# Mutations in a minibinder designed against ribosomal protein uS17

The target was small ribosomal subunit protein uS17 from the Terrabacteria group.

Target sequence: MTFENRNNRKTLTGKVVSAQKTQKTIIVEVDRYKKHLLYGKRFKKTKRYAVHDEAQVAKVNDMVMIMETRPLSKTKHFRLYQVLSTASDVEKEAK

Starting binder sequence: SMRMRRIIRKAREIARERDLLVIYRRLRALVREARRLGLSPRAIRAARLGLMYFIRYGQDAPEILRDLIELLERIAREEQ

Co-folded model of the target and the binder:
Amino acid sequence: MTFENRNNRKTLTGKVVSAQKTQKTIIVEVDRYKKHLLYGKRFKKTKRYAVHDEAQVAKVNDMVMIMETRPLSKTKHFRLYQVLSTASDVEKEAK
Amino acid sequence: SMRMRRIIRKAREIARERDLLVIYRRLRALVREARRLGLSPRAIRAARLGLMYFIRYGQDAPEILRDLIELLERIAREEQ
């Protein structure tokens, strides 16, 4: 029996806003692309996710990719998939 | 130009991807290729903006890639 979770596995990108090392948990903010809002009425939406970081590699202000997983707790349904850029990398590129 | 058409074609191929990590890797490669091909600063900056918006707003990748492609097409027309 094969498990098909490519189409069911949700991935998101976002910014790490908190890291709780003793629980291997980061809080990731996921934003929506706002450029379209100039022509339509949409409220600004930022969602925060509790994300499992098993290797404890993500730091606050890192940009990360997270992936849906089986529930790890009542609130943790995502795991860290990859760090995309660090806080210093983002700061340099914004200039 | 042939170089701009190549970059635009690659951006369109990226827009068909569904895997965010594949999109991320290919957007990074697109920026590198734009620099290697010697595209204008404006075209290189457009590719970089596409990558940076994707990193921040990956959930909206279709919209970001659409806007990137439109920007690249406009640059190509204006630099002809």

All structures and effects described here were computed predictions, and no binding was measured.

## 1. Tyr53Leu + Gln59Tyr + Arg66Leu

In the starting binder, which served as the first reference, Tyr53 lay against target Tyr33, loop residue Gln59 touched target Leu12 and Arg32, and Arg66 made no lasting contact. Together, the mutations were expected to reduce affinity and were not kept. Leu53 and Tyr59 retained the same partners, so the contacts did not explain the decline.

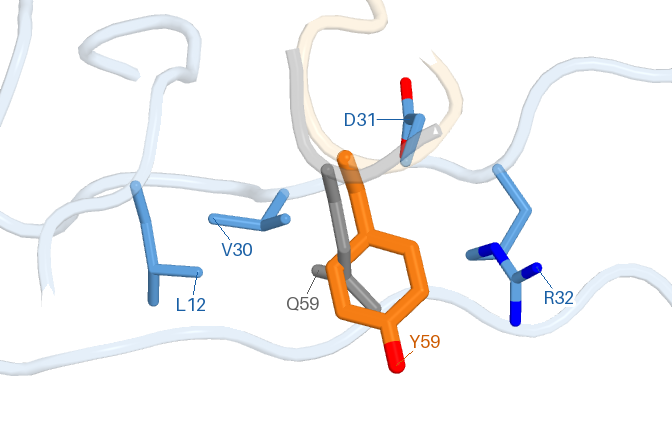
Gln59Tyr near target Leu12 and Arg32, with the old side chain gray, the new one orange and target residues blue. Each close-up shows one of several predicted models, with close polar atoms joined by dashes; the text goes by what most predictions agree on, which may be fewer bonds.

## 2. Asp60Glu

Binder loop residue Asp60 rested against target Arg32 and Tyr33, forming a salt bridge with the former and a hydrogen bond to the latter's backbone. Lengthening it was expected to hurt. Glu60 kept the salt bridge but lost the hydrogen bond, while binder Tyr57 parted from Arg32, and Glu63 and Ile64 from Tyr33. The shorter carboxylate probably held this region closer to the target.

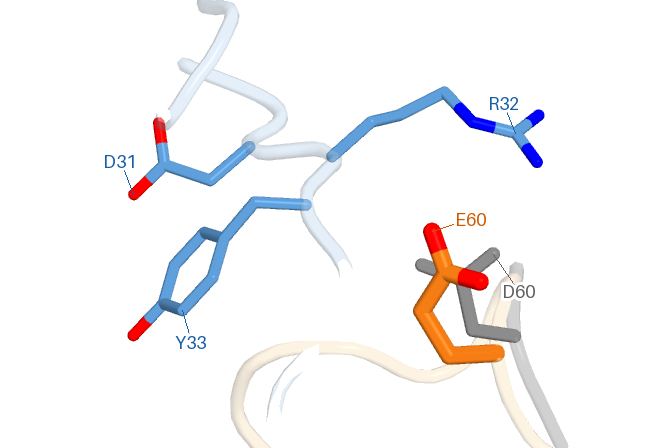
Asp60Glu with target Asp31, Arg32 and Tyr33.

## 3. Asp67Gln

Asp67, in binder helix 4, hydrogen-bonded to target Tyr33 and paired with target Lys35. Glutamine was expected to leave affinity about unchanged, and the reference stood. Gln67 still bonded to Tyr33 and also leaned against it, suggesting that the lost salt bridge was dispensable.

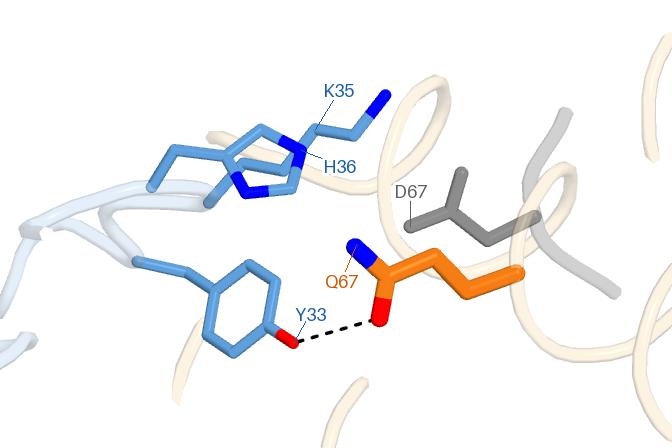
Asp67Gln with target Tyr33, Lys35 and His36.

## 4. Asp60Tyr

Here an aromatic ring replaced the binder carboxylate that engaged target Arg32 and the Tyr33 backbone. A large reduction in affinity was expected, and the binder could not be placed reliably. As with glutamate, extra size was probably unwelcome, and tyrosine also removed the charge that complemented Arg32.

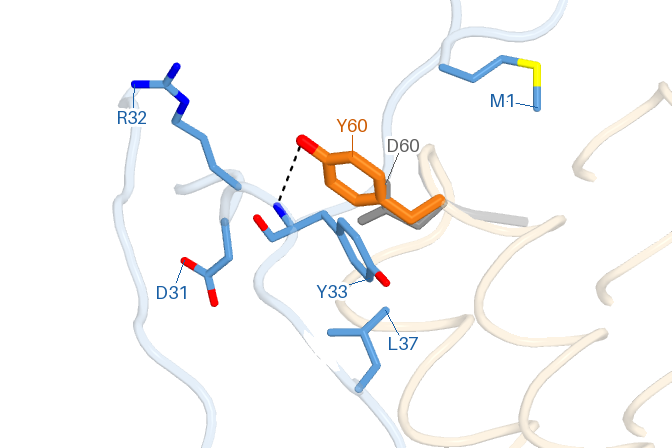
Asp60Tyr with target Asp31, Arg32 and Tyr33.

## 5. Phe54Leu + Ile55Gln + Asp60Glu

In binder helix 3, Phe54 grazed target Thr13, while Ile55 bonded to Thr13 through its backbone and touched target Met63. Asp60 engaged target Arg32 and Tyr33. The combination was expected to hurt and was discarded.

The binder shifted, adding hydrogen bonds from the Leu54 backbone, Gln55 and Arg25 to target Thr13, Ser85 and Gln82, respectively. However, helix 4 lost its hold on Tyr33. Glu60 had weakened that region on its own and may have sufficed to cause the decline.

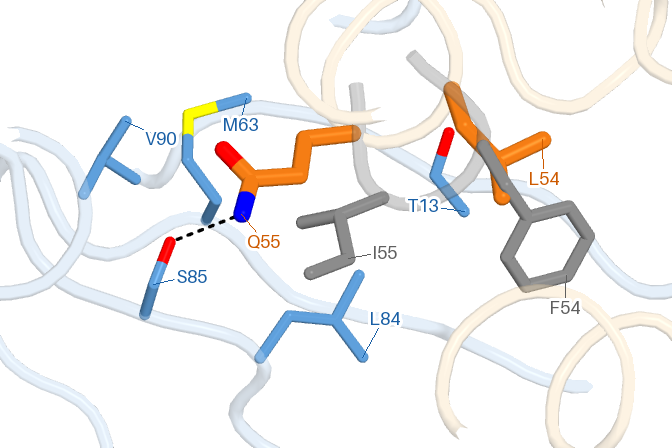
Ile55Gln and Phe54Leu with target Thr13, Met63, Leu84 and Ser85.

## 6. Leu21Ala + Glu63Phe + Asp67Asn

Leu21, in binder helix 2, sat against target Met65 and Tyr81. Binder Glu63 and Asp67 contacted target Tyr33, with Asp67 also reaching Lys35. No appreciable change in affinity was expected, so the reference remained. Ala21 kept only Tyr81, while Phe63 and Asn67 moved to target His36 and Leu37. These positions appeared tolerant, although gains and losses could have cancelled.

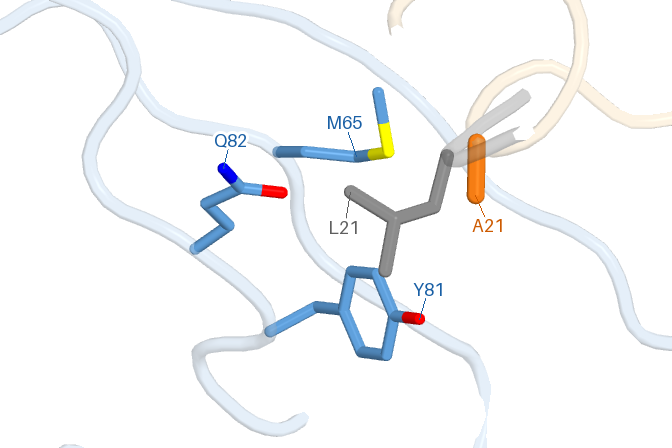
Leu21Ala with target Met65, Tyr81 and Gln82.

## 7. Leu20Arg

Binder Leu20 nestled against Thr11, Leu12 and Met65 on the target's strands. Arginine was expected to reduce affinity. It hydrogen-bonded to Thr11 and still touched Met65, but lost Leu12. The polar bonds probably failed to repay the cost of putting a charge on this largely nonpolar patch.

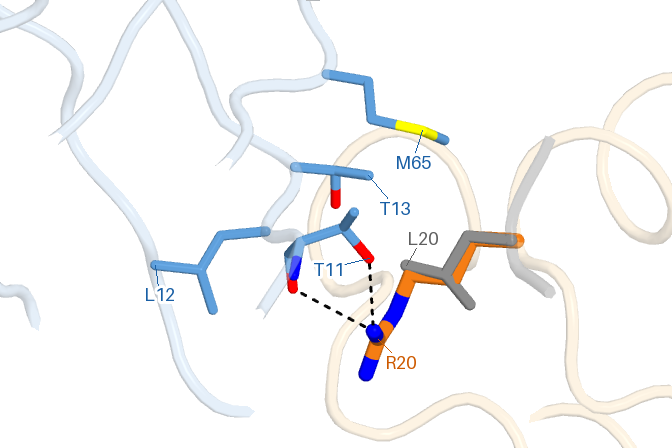
Leu20Arg with target Thr11, Leu12 and Met65.

## 8. Ile55Met

Binder Ile55 touched target Met63 and made a backbone hydrogen bond to target Thr13. Methionine was expected to enhance affinity, and this design became the reference. Met55 preserved both interactions and extended to target Leu84 and Ser85, while binder Arg48 gained contact with target Glu93. A longer, flexible, nonpolar side chain probably covered this surface more fully.

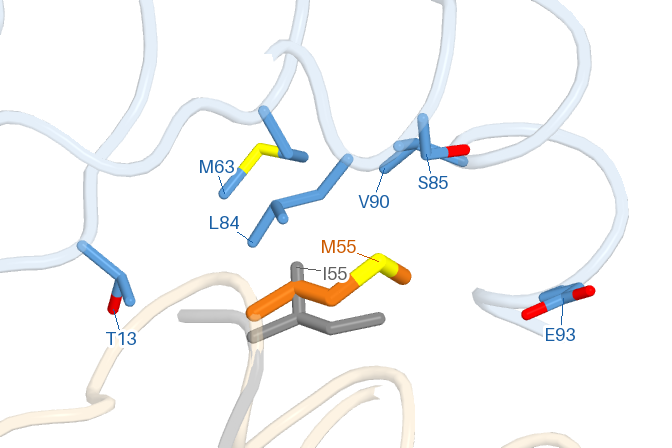
Ile55Met with target Thr13, Met63, Leu84 and Ser85.

## 9. Tyr24Trp + Ala47Leu + Tyr53Phe

Binder Tyr24 lay against target Leu84 and hydrogen-bonded to its backbone, Ala47 had no stable partner, and Tyr53 touched target Tyr33. The three mutations were expected to help and were carried forward in a new reference.

Trp24 gave up the hydrogen bond but spanned target Gln82 and Leu84, Phe53 stayed on Tyr33, and Leu47 remained out of contact. Binder Leu21 gained Gln82, while Leu20 lost target Leu12. The broader indole ring may have contributed, but its effect was not isolated.

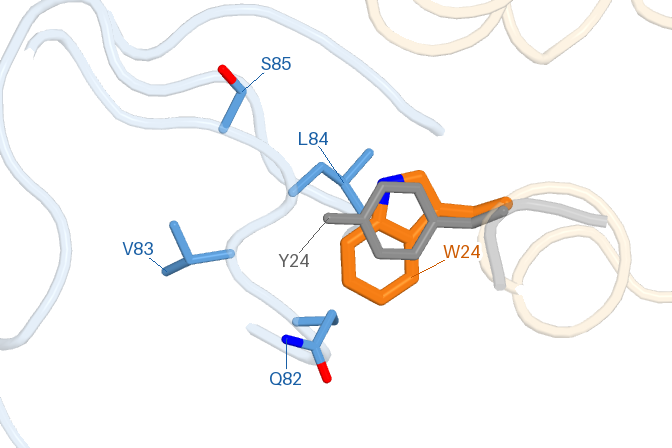
Tyr24Trp with target Gln82, Val83 and Leu84.

## 10. Leu20Tyr + Leu21Thr + Tyr57Asn

Binder Leu20 and Leu21 together covered target Thr11, Met65, Tyr81 and Gln82, while loop residue Tyr57 lay along target Asp31, Arg32 and Tyr33. Replacing all three was expected to hurt severely, and the design was dropped. No dependable binding arrangement emerged. Disturbing two patches at once may have been responsible, though no single mutation could be blamed.

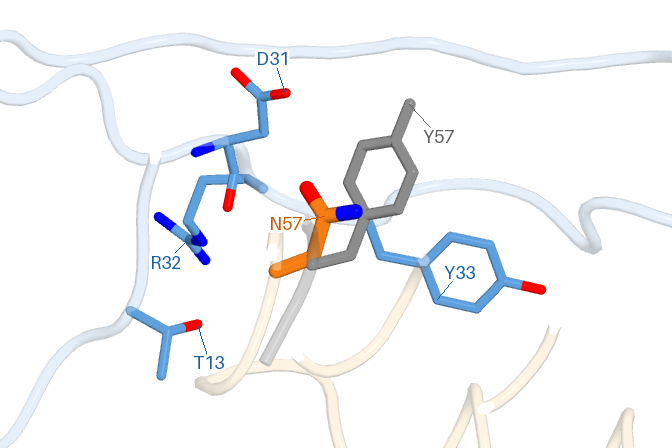
Tyr57Asn with target Thr13, Asp31, Arg32 and Tyr33.

## 11. Met4Leu

Met4, in binder helix 1, had no persistent target contact. Leucine was expected to be neutral and was not adopted. It too stayed clear of the target, although binder Asp67 regained its salt bridge with target Lys35.

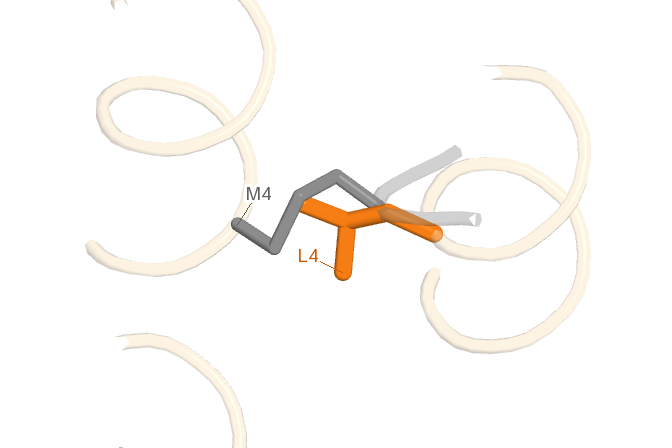
Met4Leu, with no target residue near enough to be shown.

## 12. Phe53Val

The ring of binder Phe53 rested against target Tyr33. With valine, affinity was expected to fall. Val53 still reached Tyr33, but a small branched side chain probably offered less surface and suited the helix less well. A preference for a ring also fitted design 1, which contained Leu53.

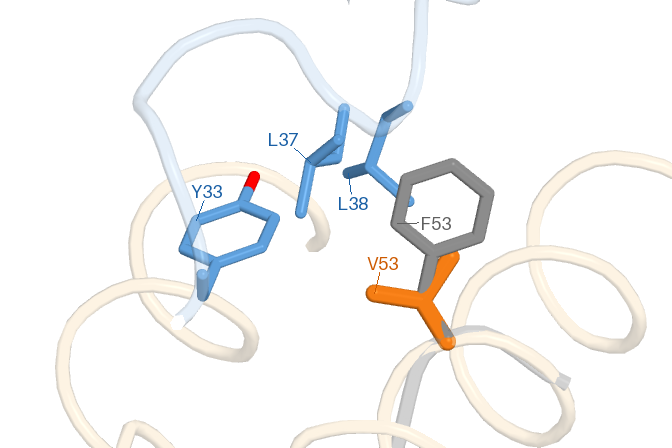
Phe53Val with target Tyr33, Leu37 and Leu38.

## 13. Gly50Ser

Gly50, in binder helix 3, did not engage the target. Serine was expected neither to help nor to hurt, leaving the reference in place. Ser50 found no partner, and the salt bridge between binder Asp67 and target Lys35 reappeared, again without evident benefit.

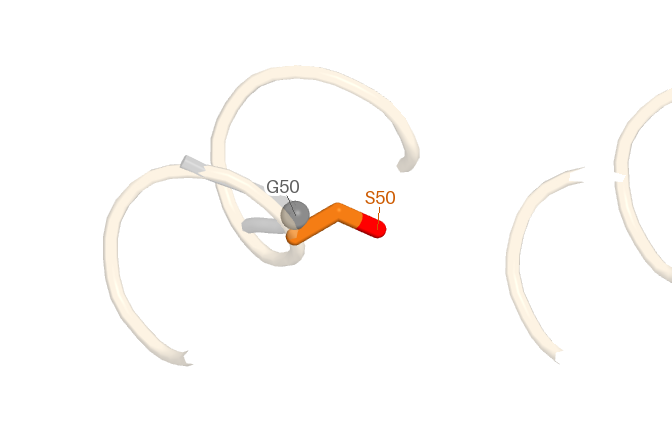
Gly50Ser, with no target residue within drawing range.

## 14. Arg56Gln

Binder Arg56 ran alongside target Lys15 and Met63 and formed salt bridges with target Glu29 and Asp31. Its replacement was expected to reduce affinity. Gln56 hydrogen-bonded to Asp31 and still touched Met63, but the shorter, neutral side chain probably could not match a cation at this acidic patch.

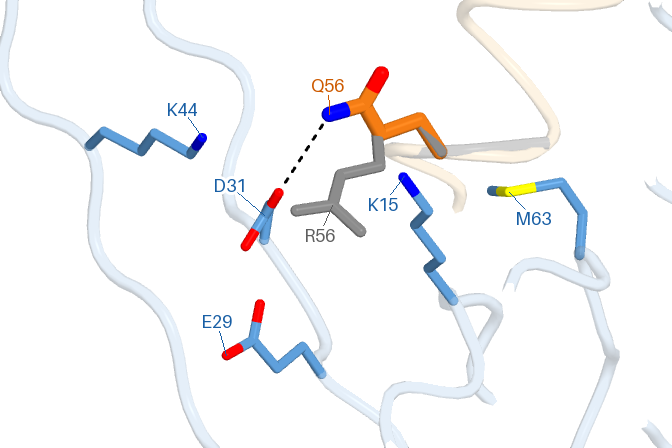
Arg56Gln with target Lys15, Glu29, Asp31 and Met63.

## 15. Ala43Val

Ala43, in binder helix 3, lacked a steady target partner. The expected affinity with valine was essentially the same, and alanine was retained. The added bulk did not bring this position into contact.

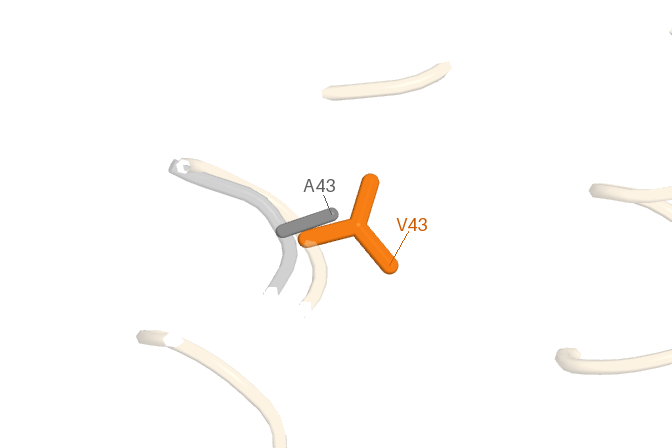
Ala43Val, with no target residue close enough to appear.

## 16. Leu21Phe + Arg56Ala + Glu63Arg

Binder Leu21 contacted target Met65, Tyr81 and Gln82, Arg56 paired with target Glu29 and Asp31, and Glu63 touched target Tyr33. This set was expected to hurt and was not kept.

Phe21 held the same partners and Arg63 bonded to the Tyr33 backbone, but Ala56 only brushed the target. Binder Phe53 and Ile64 also left Tyr33, and Phe54 lost a backbone bond to target Thr13. Given design 14, removing Arg56 was a likely contributor.

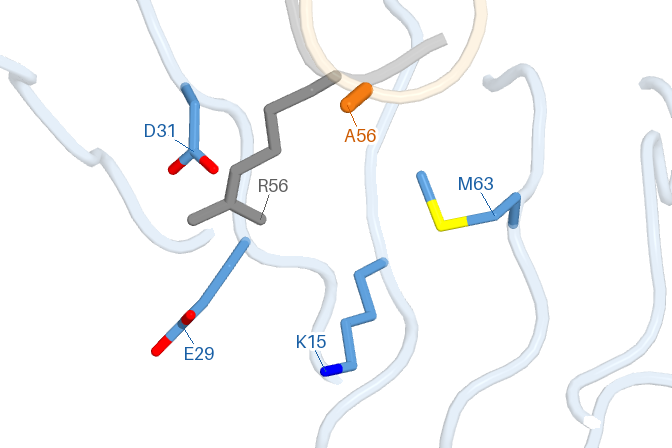
Arg56Ala with target Lys15, Glu29, Asp31 and Met63.

## 17. Leu37Ala

The binder's Leu37, in helix 2, made no sustained contact with the target. Shortening it was expected to make little difference, and the reference was unchanged. Ala37 likewise lay outside the interface.

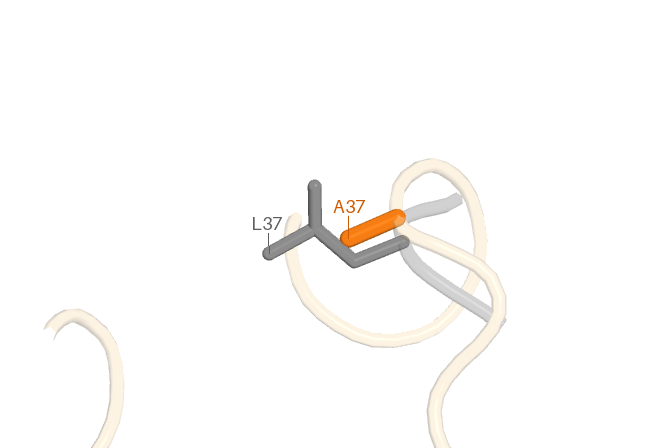
Binder Leu37Ala, with no target residue near enough to be drawn.

## 18. Gly58Arg

Binder loop residue Gly58 hydrogen-bonded to target Thr13 through its backbone. Arginine was expected to reduce affinity sharply, and no credible placement of the binder was obtained. The loop probably needed glycine's small size or backbone freedom to approach the target strand.

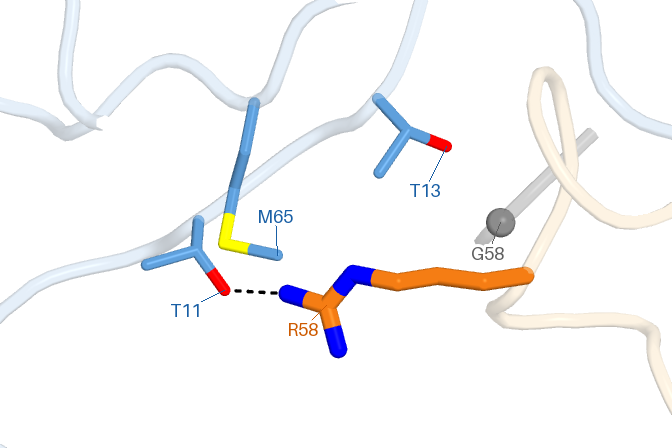
Gly58Arg with target Thr11, Thr13 and Met65.

## 19. Leu21Met + Leu71Arg + Arg77Ala

Binder Leu21 lay against target Met65, Tyr81 and Gln82, whereas Leu71 and Arg77, in helix 4, had no stable partners. These mutations were expected to enhance affinity and were retained.

Met21 kept the same neighbors, and Arg71 and Ala77 stayed out of contact. Binder Leu20 recovered target Leu12, and Asp67 formed a salt bridge with target Lys34. A subtle reseating may have helped, but the gain could not be assigned to one mutation.

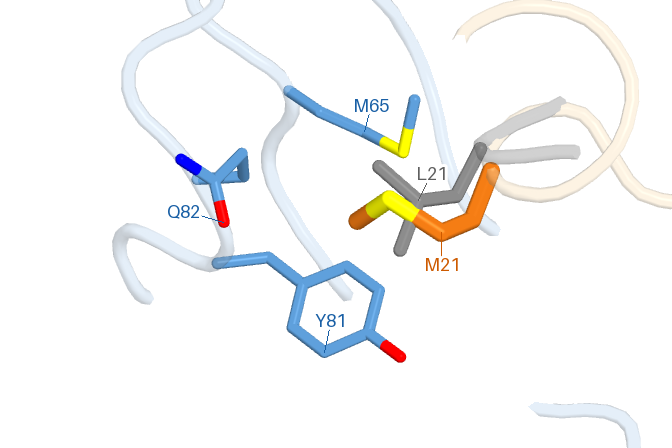
Leu21Met with target Met65, Tyr81 and Gln82.

## Final design and target preferences

Design 19 was the best overall, with a confidently modelled interface and a large expected gain in affinity over the start. It carried Leu21Met + Tyr24Trp + Ala47Leu + Tyr53Phe + Ile55Met + Leu71Arg + Arg77Ala.

Final binder sequence: SMRMRRIIRKAREIARERDLMVIWRRLRALVREARRLGLSPRAIRALRLGLMFFMRYGQDAPEILRDLIERLERIAAEEQ

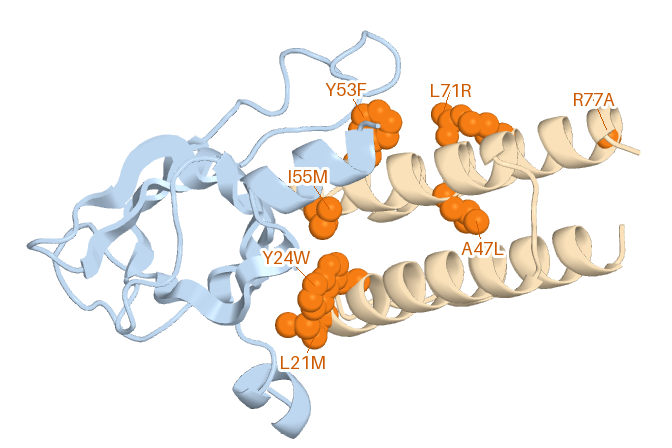
The final complex, with the target pale blue, the binder pale orange and side chains that differ from the start as orange spheres.

On the target's strands, the predictions favored nonpolar coverage, with binder Leu20 against target Leu12 and Met65, and binder Met55 reaching from target Met63 to Leu84. Binder Met21 and Trp24 covered the area around target Gln82, although both were adopted only alongside other mutations. Target Thr13 was held by the backbone of binder residues 54, 55 and 58, with glycine preferred at 58.

Around target residues 29 to 33, the predictions favored a long cation at binder position 56 for the acidic patch, a short carboxylate at 60 for Arg32 and the Tyr33 backbone, and an aromatic ring at 53 against Tyr33. Binder Tyr57 also lined this loop but was never varied alone. Binder positions 63 and 67 appeared more permissive, and single mutations away from the interface changed little.

The predictions argued against arginine at binder position 20, a small aliphatic residue at 53, loss of the positive charge at 56, and added bulk at 58 or 60, even where the replacement offered new hydrogen bonds.